# A nanobody against a CRISPR-associated protein

This site on a bacterial CRISPR-associated protein posed a problem of mixed chemistry. A loop at the end of a helix presented backbone groups, an amide and a carboxylate close to a pair of leucines, so a binder had to satisfy polar groups while covering hydrocarbon next door.

The target sequence was: MSTYEIKLVSDNILKISFAAPAQNDQIVKDVNNQLKQMIENGELLGGELLKVNGPASLPVAMVIAHHVGHLYQAIACFDPKLAKYVVSIAHGDKYSIGDLIS

The starting nanobody was: QVQLQESGGGLVQAGGSLRLSCAASGISISPFRVAWYRQTPGKQRERIAIILLNGDIQYVDSVKGRFTISRDDAKNTMYLQMNSLIPEDTAVYYCNLGRREGGIVYEFWGRGTQVTVSS

Predicted starting complex, target first:
């Protein structure tokens, strides 16, 4: 039973959610293993932008960033109050940290 | 020169079936994950079916149970069997090869084939 759900929808939206109840030490191990498999199996190829949508604790967010932060030129996380994705990681010239994306 | 060529598209009545094929030349498909995408005008391209490198298969909910992705590495070809078609399946369908090796993304696209489902 997984403790966290990670699903790639469209080419570039990572939908995330908590699943079976667990403490963060167990959840981050599960997230680490799932992301490793998704990259190894060709589900996450990399590209220009990855949008991440869903709840995460700080430890979970750090593990996600560790795996995907260098696969994409930019990572943007959904902010429900803004109803926009906020660019949180940027390596290229197209996006800047803090940019709002629909 | 790498080329992916789709075939089998066309006009079909609702409830009907089509089988799409995608033949690759200039590259072997065996080391790649294979996928089918579709796009309607004014919408972003959607990945609807994929065979991952470990052999796992995923479908989007809208096609699950109706579409079947397959591959035949000996024939260097991938397929999409489309059953119980509905007008909402009308789109251009693209095949796709992808892999990541050494930090480099290798990705190839077909030119697309139109599928039109009439009511």
């Amino acid at each position: 039973m997984s403790t966290y759900e990670i699903k790639l929808v469209s080419d570039n939206i990572l939908k995330i959610s908590f699943a079976a109840p667990a403490q963060n030490d167990q959840i981050v191990k599960d997230v680490n293993n799932q992301l490793k498999q998704m990259i190894e199996n060709g589900e996450l190829l990399g590209g220009e932008l990855l949008k991440v949508n869903g709840p995460a604790s700080l430890p979970v967010a750090m593990v996600i960033a560790h795996h995907v932060g260098h696969l994409y030129q930019a990572i943007a996380c959904f902010d429900p109050k803004l109803a926009k994705y906020v660019v949180s990681i940027a390596h290229g010239d197209k996006y800047s940290i803090g940019d709002l994306i629909s | 020169q790498v080329q992916l060529q789709e075939s089998g598209g066309g006009l079909v009545q609702a409830g009907g079936s089509l089988r799409l094929s995608c033949a690759a030349s200039g590259i072997s498909i065996s080391p790649f994950r294979v996928a089918w995408y579709r796009q309607t005008p004014g919408k972003q391209r959607e990945r609807i079916a994929i065979i991952l490198l470990n052999g796992d298969i995923q479908y989007v909910d809208s096609v699950k149970g109706r579409f079947t992705i397959s591959r035949d590495d000996a024939k260097n070809t991938m397929y999409l069997q489309m059953n119980s078609l509905i007008p909402e399946d009308t789109a251009v369908y693209y095949c796709n090869l992808g892999r990541r090796e050494g930090g480099i993304v290798y990705e190839f696209w077909g030119r697309g084939t139109q599928v039109t489902v009439s009511s």

Binding was never measured, and every structure and outcome here came from computational prediction. Numbering runs sequentially along each chain and follows no antibody scheme.

In the starting model, nanobody R33 in CDR1 hydrogen-bonded to the backbone of target G42. In CDR2, L52, L53 and N54 gathered around target N41, and Q58 bonded to target E43. CDR3 laid R100 and V105 against target L45, while framework Y37 bonded to target D11. Each candidate carried one nanobody substitution, chosen by a script, and was compared with the reference, the best design up to that point.

## CDR3 beside target L45

Relative to the reference, G to A at position 98 left the predicted interaction about as strong as before. Glycine had only grazed target L45, and the added methyl group rested against it. The fuller contact brought no clear benefit, so glycine stayed.

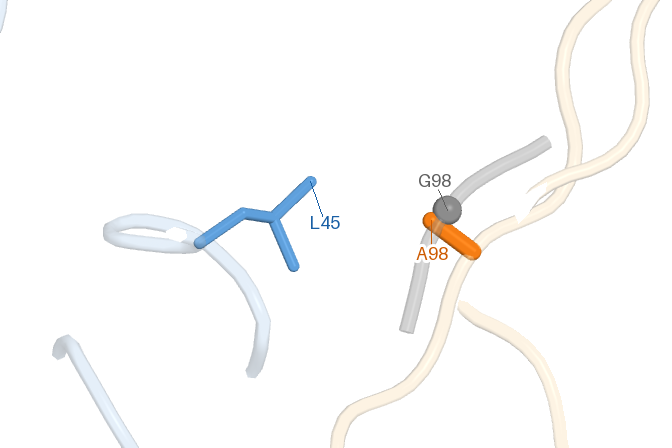
G to A at position 98 beside target L45, with the old side chain gray, the new one orange and the target blue. Throughout, dashed lines are the polar contacts of just the one model drawn; some don't hold up in repeat predictions, and the text doesn't count them.

## CDR2 and CDR1 along target residues 41 to 43

With N to L at position 54, the target was predicted to be held far more weakly. The asparagine had lain against target N41, whereas the leucine candidate could not be placed reliably on the target. A purely nonpolar side chain may have been a poor neighbour for that amide.

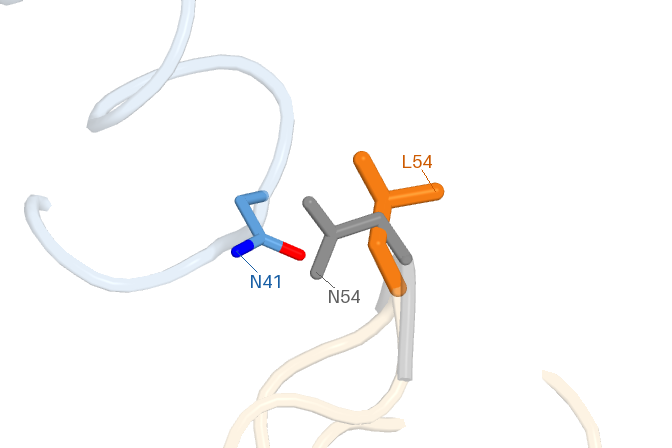
N to L at position 54, with target N41.

L to Y at position 52, set against the reference, gave the reference a large advantage in predicted binding. Leucine had touched target N41 and E43. Tyrosine kept only the E43 contact, and nanobody Q58 lost its hydrogen bond to that glutamate, suggesting that the ring disturbed its surroundings.

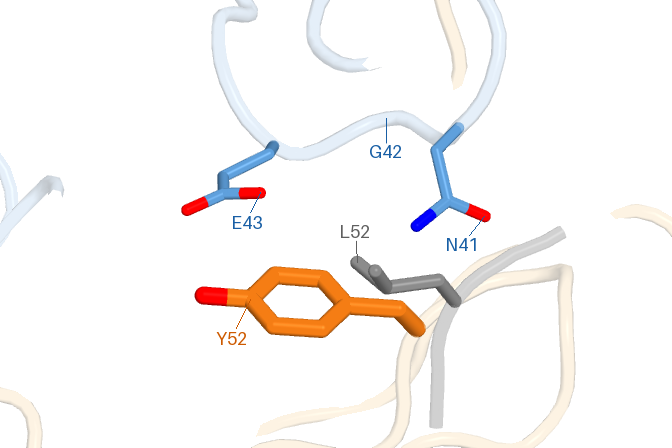
L to Y at position 52, with target N41, G42 and E43.

Compared with the reference, L to N at position 52 weakened the modelled interaction. Asparagine still met target N41 and added a hydrogen bond to target E43. Elsewhere, nanobody R47 gained contact with target L8, while nanobody R100 lost target L71. The new bond apparently did not repay the loss of nonpolar contact.

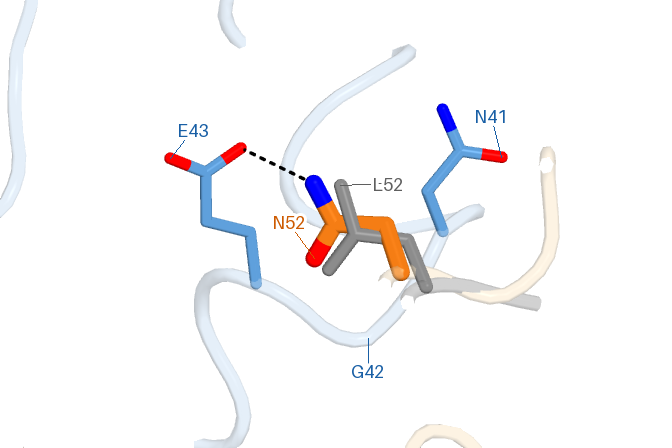
L to N at position 52, with target N41, G42 and E43.

Had L to E at position 52 been adopted, the expected hold on the target would have been far weaker. The nanobody took a different pose, with the glutamate near the like charge of target D93. Repulsion from target E43, which leucine had touched, plausibly disfavored the original arrangement.

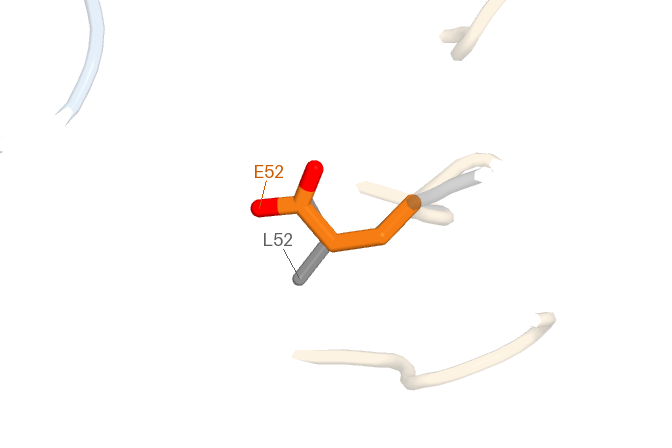
L to E at position 52, with the old binder laid onto the new pose.

For R to Y at position 33, predicted binding favored the reference by a wide margin. Arginine had bonded to the backbone of target G42 and leaned on both G42 and L45. Tyrosine yielded no trustworthy pose, perhaps because a rigid ring could not reproduce that flexible reach.

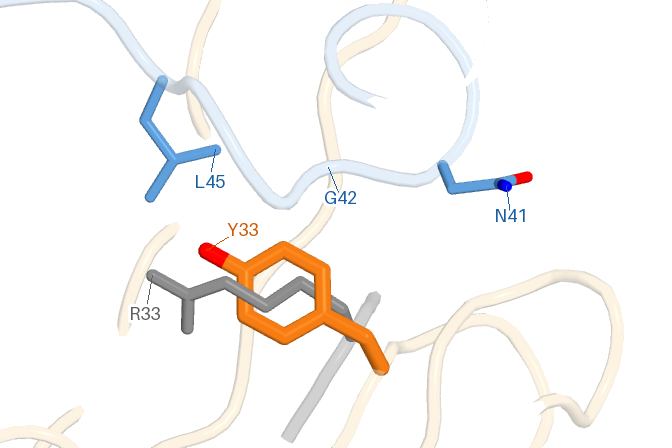
R to Y at position 33, with target N41, G42 and L45.

Relative to the reference, L to I at position 53 strengthened the predicted interaction. Both residues lay against target N41 and shared a backbone-to-backbone hydrogen bond with it, so the contacts did not explain the gain. Branching nearer the main chain may have steadied the loop. This candidate became the reference.

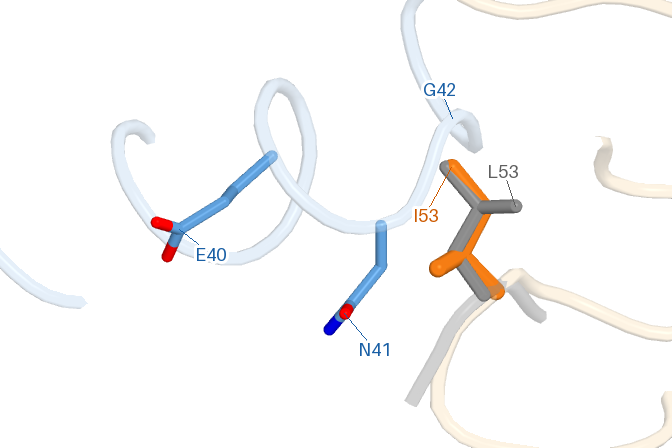
L to I at position 53, with target E40, N41 and G42.

With L to W at position 52, the target was expected to be held much more loosely. In the new reference, leucine contacted target E43, but with tryptophan no dependable complex emerged. The indole was probably too bulky for the space.

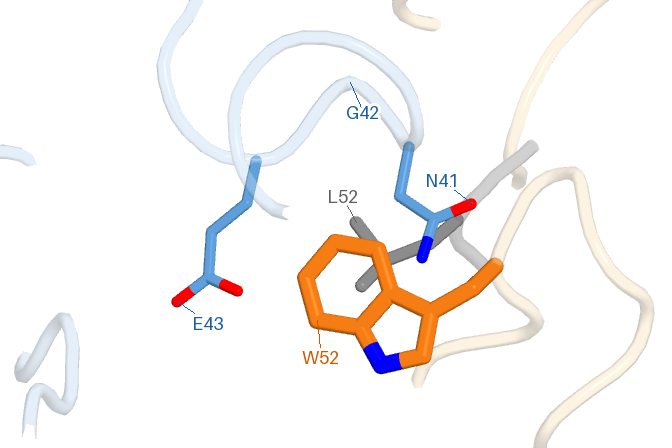
L to W at position 52, with target N41, G42 and E43.

R to Y at position 33, now tried alongside I53, left the reference far ahead in computed binding. Arginine's contacts with target G42 and L45 again gave way to an uncertain placement, so the change in CDR2 had not made tyrosine acceptable.

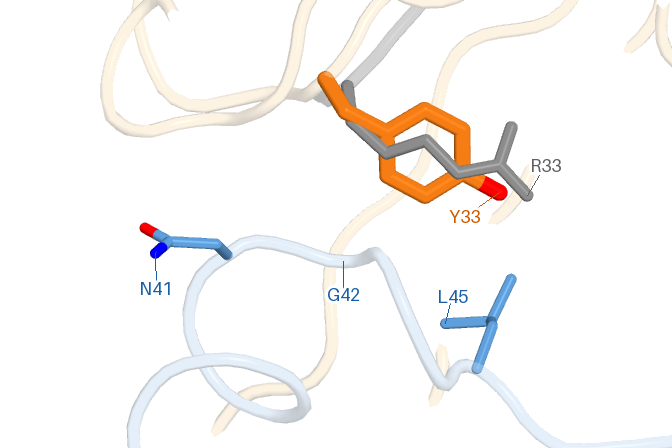
R to Y at position 33, shown with target N41, G42 and L45.

Against the reference, R to H at position 33 made the modelled interaction far weaker. Histidine preserved the hydrogen bond to the target G42 backbone and the contact with target L45, but no longer nestled against G42. The bond alone seemed insufficient, and arginine's length or charge probably mattered too.

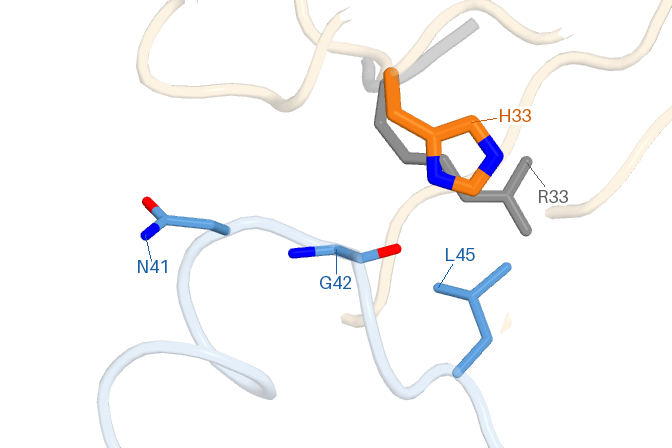
R to H at position 33, with target N41, G42 and L45.

Adopting I to D at position 53 would have greatly loosened the predicted hold. Isoleucine had supplied a backbone bond and close contact to target N41, while aspartate left the pose unresolved. Although aspartate has the same backbone groups, its short, charged side chain may have failed to support that pairing.

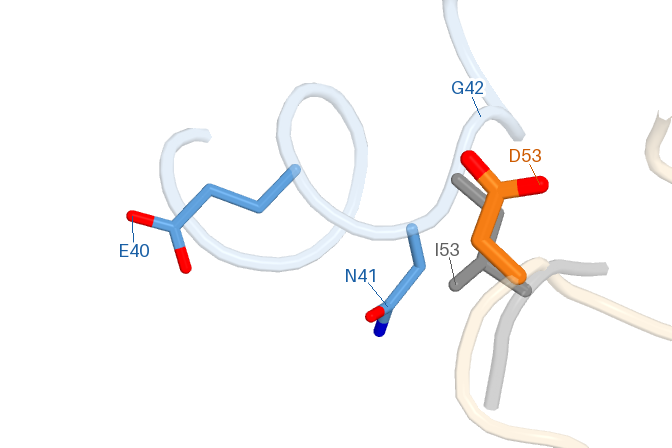
I to D at position 53, with target E40, N41 and G42.

Between Q to R at position 58 and the reference, the predicted advantage went to the reference. Glutamine's hydrogen bond to target E43 became a salt bridge. That looked attractive on paper, but desolvating the charges and ordering a longer side chain may have cost more than the pair returned.

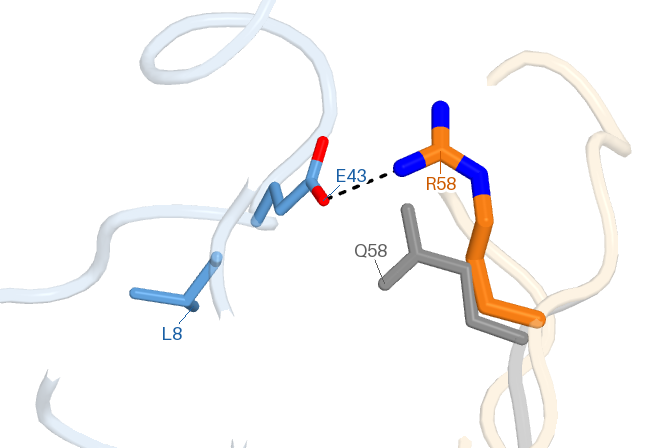
Q to R at position 58, with target L8 and E43.

## CDR3 and CDR2 at either end of the target loop

Relative to the reference, G to F at position 98 made the computed interaction much weaker. Where glycine had just brushed target L45, phenylalanine produced no credible binding arrangement. A space that accepted a methyl group apparently could not take a ring.

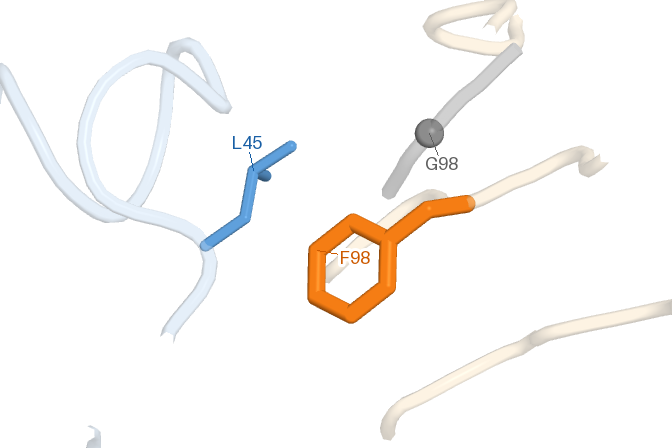
G to F at position 98, with target L45.

With N to S at position 54, the target was predicted to be held more weakly. Asparagine's snug contact with target N41 was exchanged for a backbone hydrogen bond to that residue. Taken with the leucine result, this suggested that both the size and the polarity of the amide were useful.

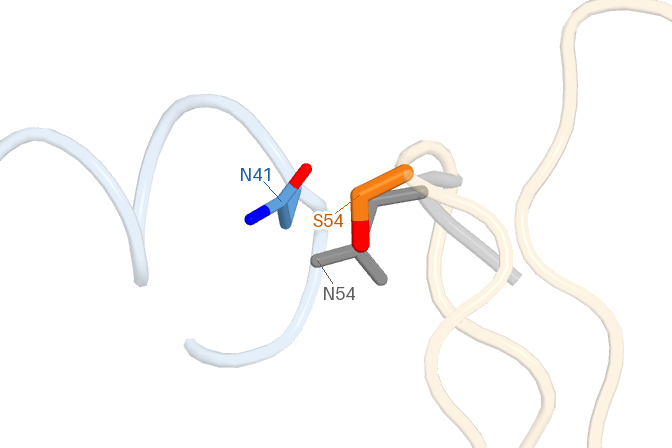
N to S at position 54, with target N41.

G to W at position 98 versus the reference came out heavily for the reference in predicted binding. The nanobody shifted to another pose, with tryptophan against target K94 instead of near target L45. As with phenylalanine, the original arrangement probably lacked room.

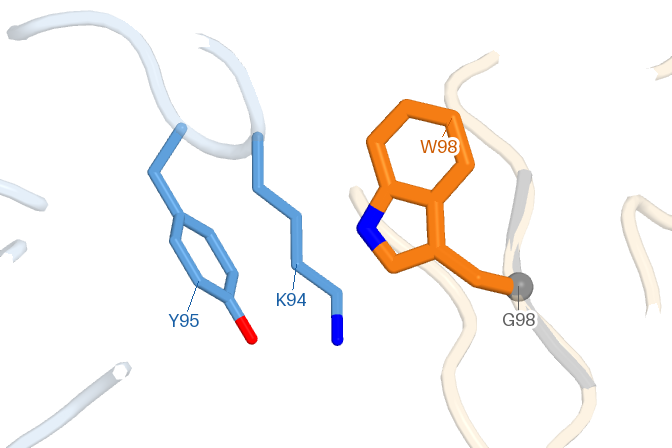
G to W at position 98, with target K94 and Y95 and the old binder laid onto the new pose.

Compared with the reference, L to I at position 52 greatly weakened the modelled interaction. Isoleucine touched target N41 as well as E43, where leucine had touched only E43, so the contacts did not account for the loss. The position may have depended on leucine's exact shape.

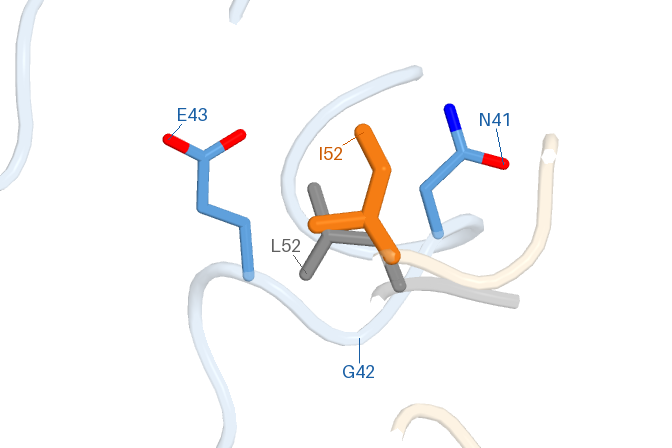
L to I at position 52, with target N41, G42 and E43.

With R to F at position 100, the target was expected to be held more tightly. Arginine had bonded to the backbone of target L45 and lain along target L45 and L71. Phenylalanine gave up L45 and settled against target I39 and L71, while nanobody R47 gained a hydrogen bond to the target E43 backbone. The ring plausibly suited those aliphatic side chains better than a charged group did, though the new framework bond may also have helped. The substitution was kept.

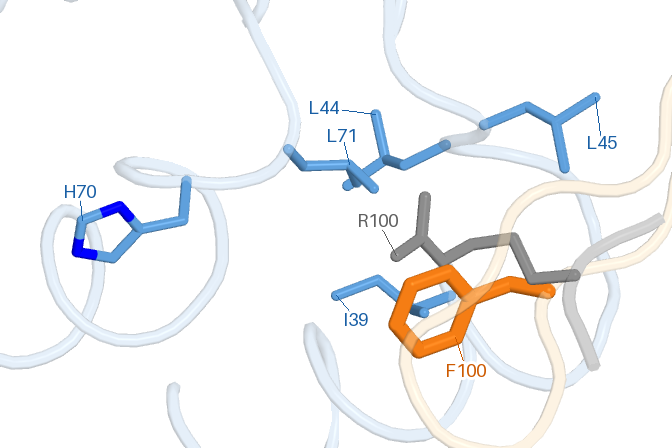
R to F at position 100, with target I39, L44, L45, H70 and L71.

## The interface as a whole

The best design combined L to I at position 53 with R to F at position 100. It was predicted to bind better than the starting nanobody, and its interface was modelled with confidence.

Its sequence was: QVQLQESGGGLVQAGGSLRLSCAASGISISPFRVAWYRQTPGKQRERIAIILINGDIQYVDSVKGRFTISRDDAKNTMYLQMNSLIPEDTAVYYCNLGRFEGGIVYEFWGRGTQVTVSS

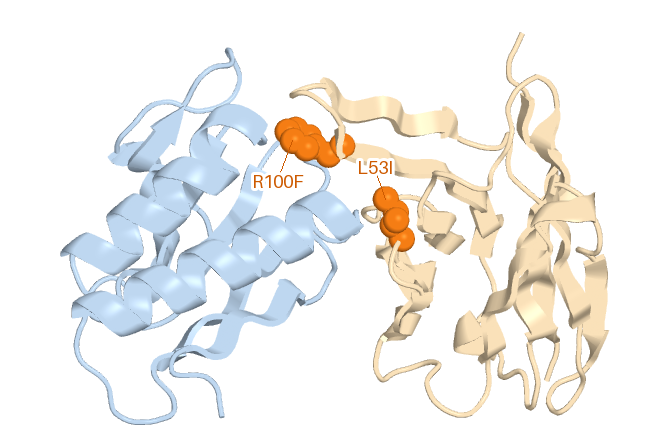
The final complex, with the target pale blue, the nanobody pale orange and the substituted side chains I53 and F100 as orange spheres.

Along the target's polar loop, the predictions favored arginine at nanobody position 33 for the target G42 backbone, isoleucine at 53 and asparagine at 54 around target N41, and leucine at 52 with neutral glutamine at 58 against target E43. On the hydrophobic side they favored phenylalanine at 100 against target I39 and L71, with glycine or alanine at 98. Nanobody V105 and E107 covered target L45, and nanobody R47 met target D11 and E43, though those positions were never varied.

The predictions argued against aromatic rings at 33, 52 and 98, acidic side chains at 52 and 53, and leucine or serine at 54. Position 52 accepted none of the replacements tried, even an isomer. An added hydrogen bond or salt bridge was not enough to improve predicted binding, which seemed to depend more on how well each side chain fitted its place.